# Substitutions in a nanobody against a Listeria booriae TfoX/Sxy family protein

The starting design is a 123-residue nanobody, modelled with all three CDR loops against a largely helical face of its target, a TfoX/Sxy family protein from Listeria booriae. Every structure and effect described here is computed, not measured.

Target sequence: MITLEEMPNIGDVLATRLRAAGIETPQELKRYGACLAFEKALLSYPDACVNMLFALEGAIQNIRWHQLSSSTKKELRQFYEEVKPTT

Starting design: EVQLLESGGGEVQPGGSLRLSCAASGFTFKYSSMSWYRQAPGKQREWVSTINPIDETAYAESVKGRFTISRDNAKNTLYLQMSSLRAEDTAVYYCAKGKSTFLGVDESEMSYWGQGTLVTVKP

Folding the sequences together gives this model.
Amino acid sequence: MITLEEMPNIGDVLATRLRAAGIETPQELKRYGACLAFEKALLSYPDACVNMLFALEGAIQNIRWHQLSSSTKKELRQFYEEVKPTT
Amino acid sequence: EVQLLESGGGEVQPGGSLRLSCAASGFTFKYSSMSWYRQAPGKQREWVSTINPIDETAYAESVKGRFTISRDNAKNTLYLQMSSLRAEDTAVYYCAKGKSTFLGVDESEMSYWGQGTLVTVKP
Repeated sequence: MITLEEMPNIGDVLATRLRAAGIETPQELKRYGACLAFEKALLSYPDACVNMLFALEGAIQNIRWHQLSSSTKKELRQFYEEVKPTT
Repeated sequence: EVQLLESGGGEVQPGGSLRLSCAASGFTFKYSSMSWYRQAPGKQREWVSTINPIDETAYAESVKGRFTISRDNAKNTLYLQMSSLRAEDTAVYYCAKGKSTFLGVDESEMSYWGQGTLVTVKP
């Protein structure tokens, strides 16, 4: 059984944020997807940036986040701009 | 630009069924929560049902067991299957896009609305 920290892009800090959001396993992260997981994490970590969202999607795809396609990055940035705190 | 286009409304007898569709464009549909609302003549618009990106659903008590919300992310389409229709279900039905991924039910949590499709259940 692998842990969150064994996924690409997920170190101790990001894994802590995911667990605080109630996401404890790679299977749960893959089930939620990057966008829902990110928004859950925003509840406790409102300073989370778009790079966290990229890291989550890369982890789900089993790639380093800089290898995400440009179209995926555009879709994720559009989502991020809609959900990020405005204050 | 975000567009939501409802269809499938019409006249039906009590006890009948209809399936509403909402074609979505201008945003990444699979990342969004989506809702159905309805407004009967002379009444405030009311929440009917919401579905989030992972197909978790919520329903107004008045429609539980009779209505089923669903989505097809490959077709960017939201659905509402209505069955056991009653006269009080007569309304204009609206598709709405949520501001967040959560199962929100308040109108203030919706960022975009369709123009609506009329459902009439004959007395």

Numbering is sequential along each chain, and residues belong to the binder unless marked as the target's. In CDR1, T28 rests on target E75, and Y31 lies against target C35, E75, L76 and F79. In CDR2, I54 meets target R31, Y32 and L36, while E56 forms a salt bridge with target R31. In CDR3, K97 pairs with target E82, T101 touches target L36 and F79 and hydrogen-bonds to target E39, and F102 covers target L36, E39, K40 and L43. Each mutant is made from, and compared with, the working design, meaning the best so far.

1. Where does G26T stand relative to the starting design in binding the target? Prediction: behind it. This CDR1 position only grazes target Q78 with either residue, but its neighbours shift. T28 moves from target E75 to Q78, F27 settles on target E75, and Y31 gains a hydrogen bond to target E75 while leaving target L76. Glycine may allow a loop shape that threonine resists.

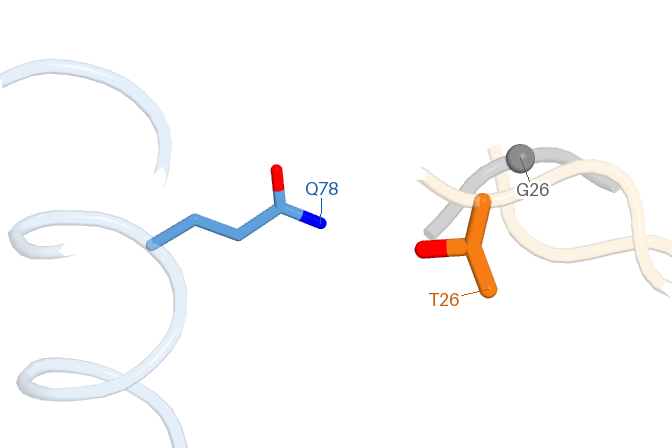
G26T beside target Q78, with the old residue in gray, the new side chain in orange and the target in blue. Only one of the repeated predictions is pictured each time, with dashes for its possible hydrogen bonds; some don't hold up in repeat predictions, and the text doesn't count them.

2. What is the impact of N52D on binding strength? Prediction: it decreases. N52 in CDR2 makes marginal contact with target L36, and the mutant cannot be placed reliably. Aspartate keeps the size but adds a charge, which may be costly beside a leucine.

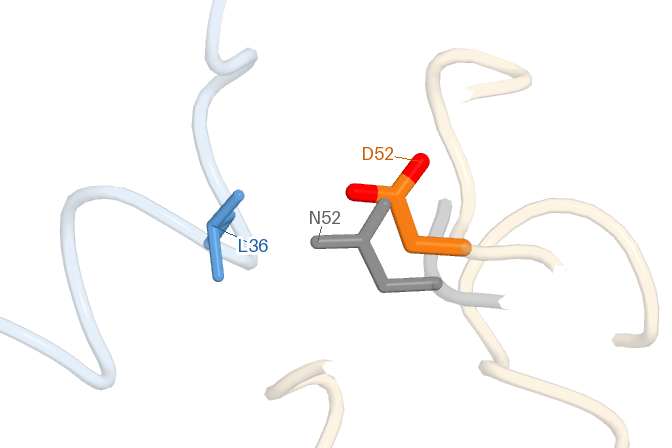
N52D beside target L36.

3. Does Y31F improve affinity for the target? Prediction: no, affinity is about steady, and Y31 stays. Phenylalanine fills the same site among target C35, E75, L76 and F79, suggesting that the hydroxyl adds little.

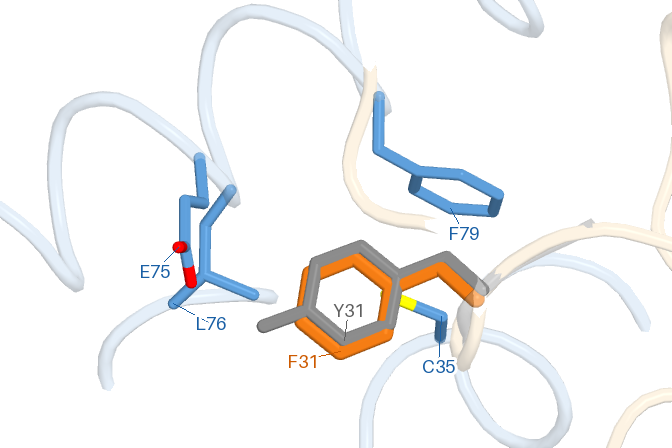
Y31F among target C35, E75, L76 and F79.

4. Would S100T count as an affinity-maturing substitution? Prediction: no, it erodes affinity. S100 in CDR3 just reaches target E39, while the mutant has no dependable pose. Threonine retains a hydroxyl, so its extra methyl group may crowd the site or strain the loop.

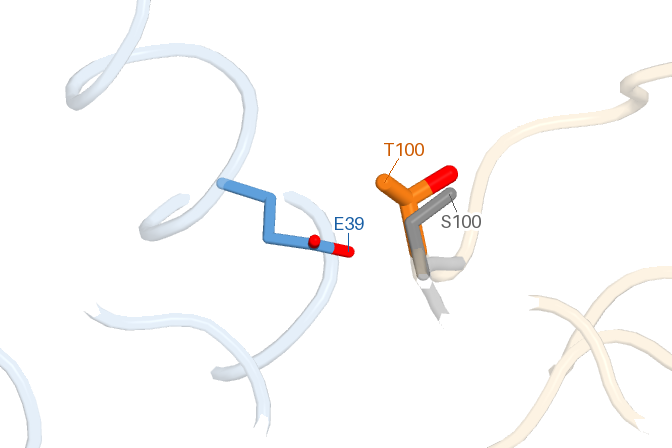
S100T near target E39.

5. If we make K99R, do we lose affinity? Prediction: no, affinity is roughly kept, and K99 remains. The CDR3 lysine brushes target E82 and V83. Arginine sits more firmly on target E82, while T28 loses contact with target E75. Either positive side chain seems acceptable beside the glutamate.

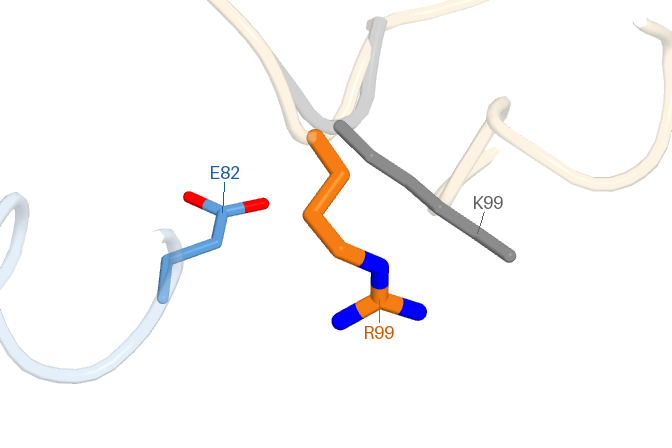
K99R next to target E82.

6. Does S100K disrupt association with the target? Prediction: yes, association is disrupted. Serine's light contact with target E39 gives way to an uncertain pose. Lysine could in principle pair with that glutamate, but its size may outweigh the attraction.

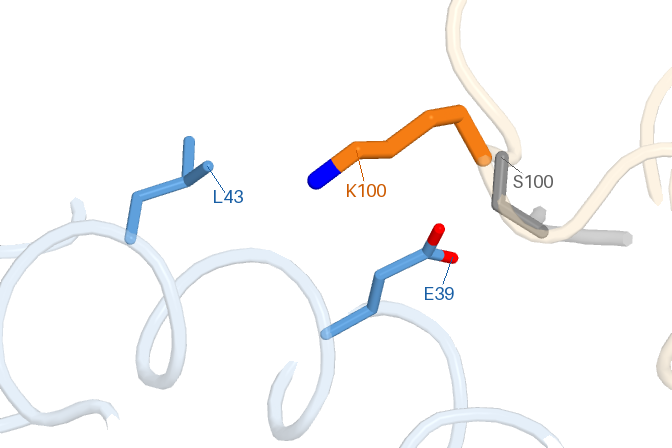
S100K with target E39 and L43.

7. Where does T101V stand against the working design in binding? Prediction: far behind. T101 nestles against target L36 and F79 and hydrogen-bonds to target E39 through both backbone and side chain. Valine has nearly the same shape, yet the mutant finds no convincing placement, which points to the lost hydroxyl.

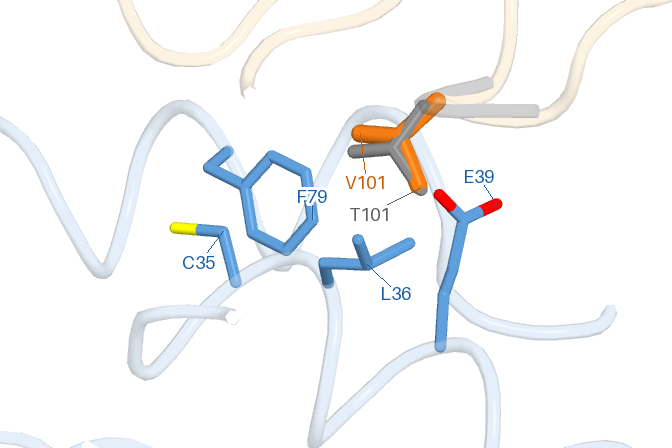
T101V with target C35, L36, E39 and F79.

8. What does F102L do to binding strength? Prediction: it lowers it. The ring spreads over target L36, E39, K40 and L43, and with leucine the pose becomes unreliable. A branched side chain may fit this helical surface poorly, though the contacts leave the cause open.

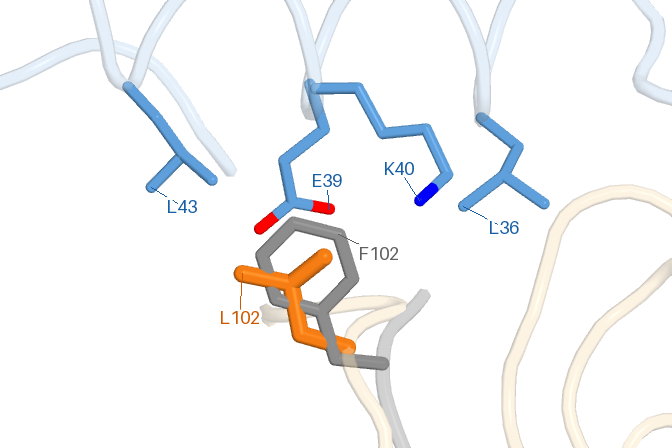
F102L against target L36, E39, K40 and L43.

9. Does F27W improve affinity? Prediction: yes, affinity improves, and this mutant becomes the working design. Both rings at this CDR1 position only skim target Q78, so the contacts do not explain the gain. The larger ring may help support the loop.

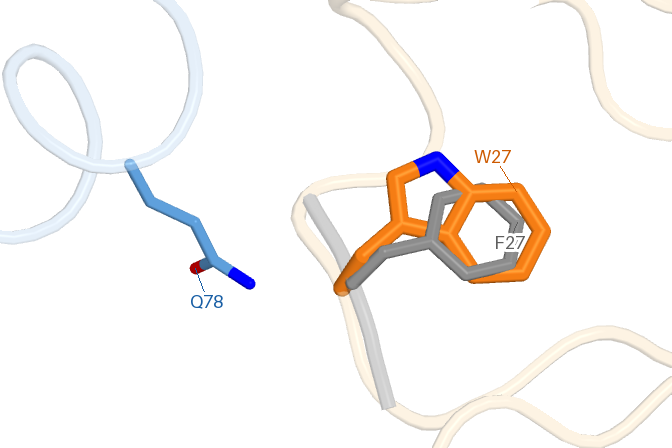
F27W near target Q78.

10. Would F102A be considered affinity-maturing? Prediction: yes, it matures affinity greatly, and it joins W27 in the working design. Alanine gives up the ring's packing, keeping only a faint touch on target E39. Elsewhere, T28 gains backbone and side-chain hydrogen bonds to target E75, and binder K30 bonds to the backbone of target K30. Y31 leaves target F79, and the K97 salt bridge and S111 hydrogen bond to target E82 disappear. A very small residue may let the binder settle into a better position, which leucine, tried before W27 was present, may be too bulky to allow.

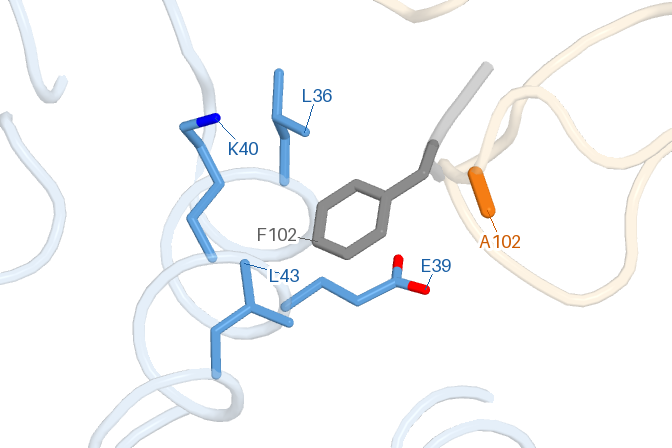
F102A against target L36, E39, K40 and L43.

11. If we now make the reversal W27F, do we lose affinity? Prediction: yes, affinity falls sharply. W27 scarcely meets target E75, and phenylalanine has no lasting target contact. The new hydrogen bonds from T28 and K30 vanish, while Y31 returns to target F79, and K97 and S111 return to target E82. The benefit of A102 therefore appears to depend on W27.

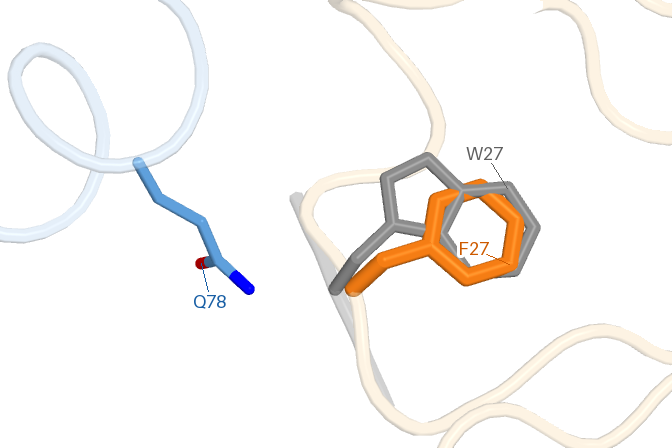
W27F near target Q78, with the old binder laid onto the new pose.

12. Does D106Y disrupt association? Prediction: no, association is essentially unaffected, and D106 is retained. Neither residue at this CDR3 position holds a contact with the target, which probably explains the tolerance for a different size and charge.

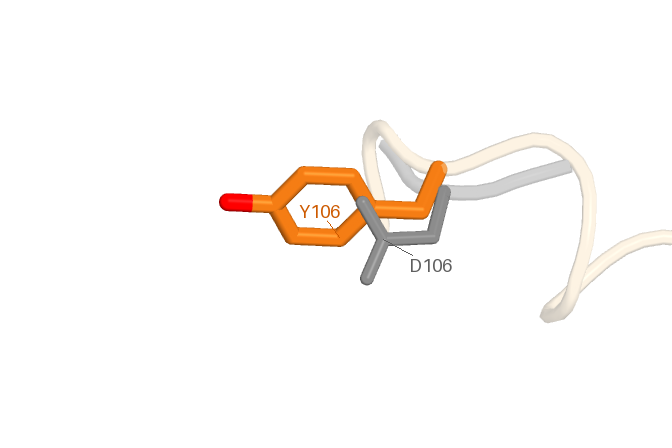
D106Y, with no target residue close enough to draw.

13. Where does K99S stand relative to the working design in binding? Prediction: far behind it. K99 now lies against target E82, and the serine mutant cannot be positioned with confidence. Given the earlier tolerance of arginine, the site seems to need length, positive charge or both.

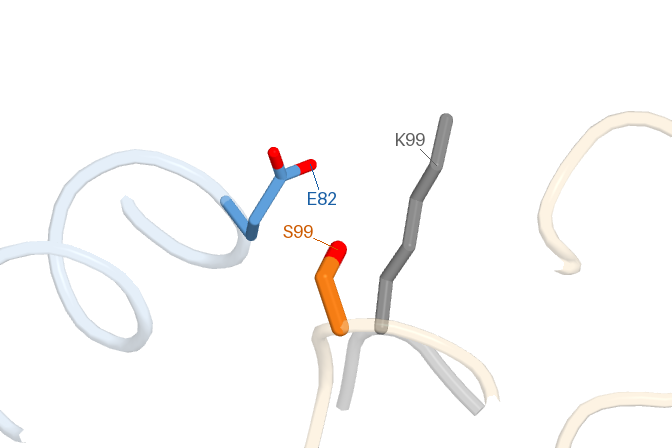
K99S beside target E82, with the mutant laid onto the earlier design's pose.

14. How does S100Y affect binding strength? Prediction: it decreases greatly. In the working design, S100 hydrogen-bonds to target E39, whereas the mutant's pose is uncertain. Tyrosine carries its hydroxyl much farther out, on a ring that probably lacks room.

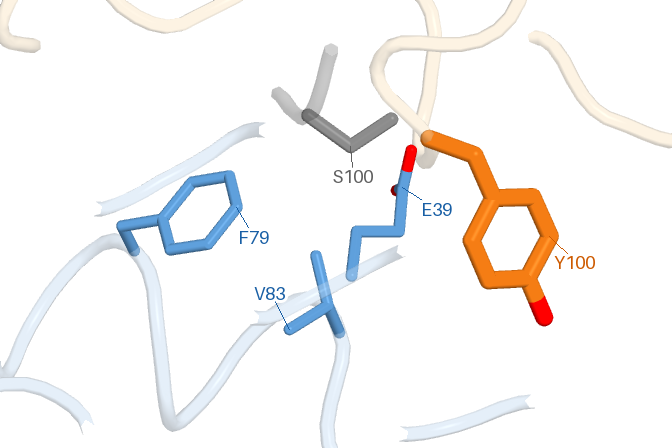
S100Y with target E39, F79 and V83.

15. Does Y31A improve affinity? Prediction: no, affinity drops steeply. Y31 fits against target C35, E75 and L76, and no reliable pose emerges with alanine. Since phenylalanine serves about equally well in the starting design, ring packing is the likely requirement.

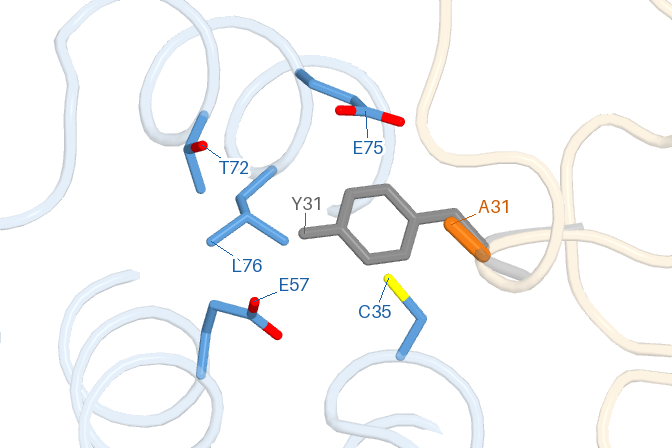
Y31A among target C35, E57, T72, E75 and L76.

16. Is K30W an affinity-maturing substitution? Prediction: no, it erodes affinity severely. Binder K30 hydrogen-bonds to the backbone of target K30 and R31, while tryptophan keeps no stable target contact. T101 trades packing on target C35 for target E39, and Y112 gains a hydrogen bond to target Q78. These gains apparently cannot replace a flexible amine reaching backbone carbonyls near a helix end.

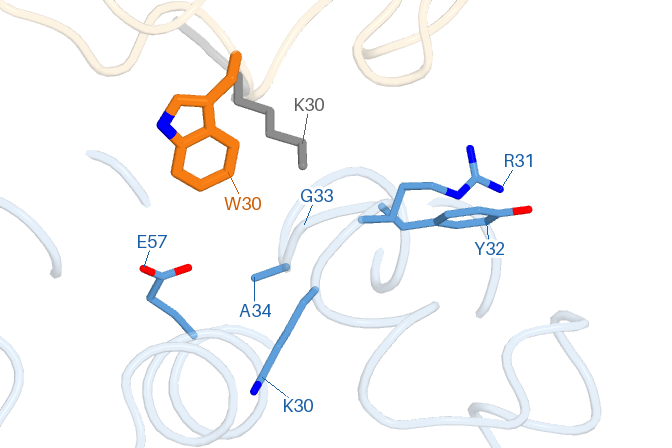
Binder K30W with target K30, R31, Y32, G33, A34 and E57.

17. If we make N52Y, do we lose affinity? Prediction: yes, affinity falls a long way. N52 hardly touches target L36, yet tyrosine leaves the pose in doubt. With aspartate also unfavorable, asparagine may help shape CDR2, a role its target contacts do not reveal.

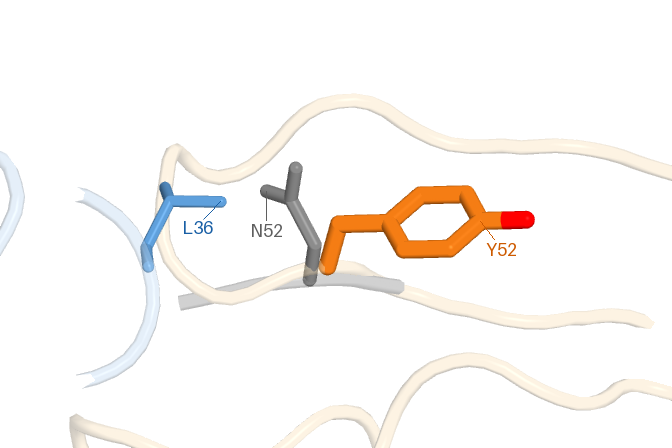
N52Y beside target L36, with the mutant laid onto the earlier design's pose.

18. Does S100R disrupt association with the target? Prediction: yes, association is strongly disrupted. The serine that bonds to target E39 is gone, and the mutant has no trustworthy placement. As with threonine, lysine and tyrosine, excess bulk is a plausible cause.

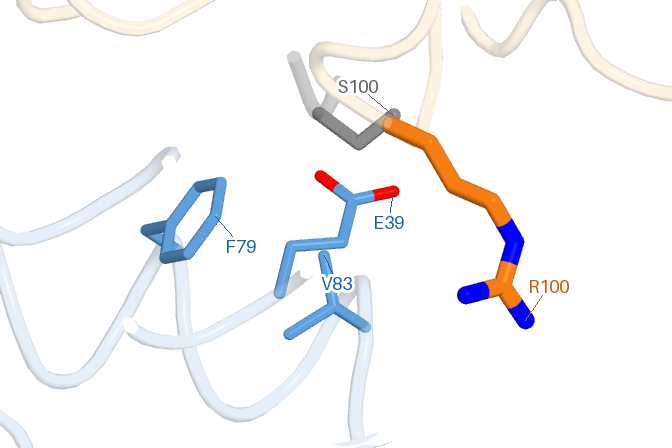
S100R with target E39, F79 and V83.

The best design overall carries F27W and F102A. Its interface is modelled with confidence, and it is predicted to bind far better than the starting design.

Final design: EVQLLESGGGEVQPGGSLRLSCAASGWTFKYSSMSWYRQAPGKQREWVSTINPIDETAYAESVKGRFTISRDNAKNTLYLQMSSLRAEDTAVYYCAKGKSTALGVDESEMSYWGQGTLVTVKP

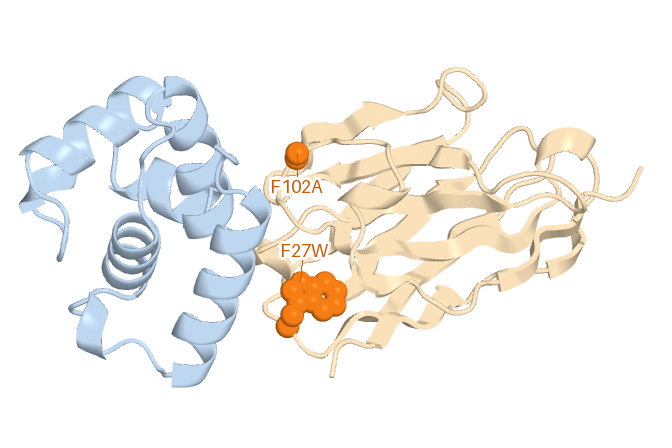
The final complex, with the target pale blue, the binder pale orange and the substituted side chains W27 and A102 as orange spheres.

Against this target, the predictions favor short hydroxyl-bearing residues at CDR3 positions 100 and 101: serine and threonine both bond to target E39, and the threonine also meets target C35, L36 and F79. They favor a long, positive residue at 99 beside target E82, and alanine at 102 paired with tryptophan at 27, although neither of that pair touches the target much.

In CDR1, they favor an aromatic ring at 31 against target C35, E75 and L76, and lysine at 30 reaching the target backbone. T28 bonding to target E75 and I54 lying on target R31, Y32 and L36 complete the modelled interface, though neither is tested by substitution.

The predictions also favor keeping G26 and N52. They argue against enlarging S100, even with a charge complementary to the target's, and against removing the T101 hydroxyl, shortening Y31 or K99, or placing tryptophan at 30 or leucine at 102.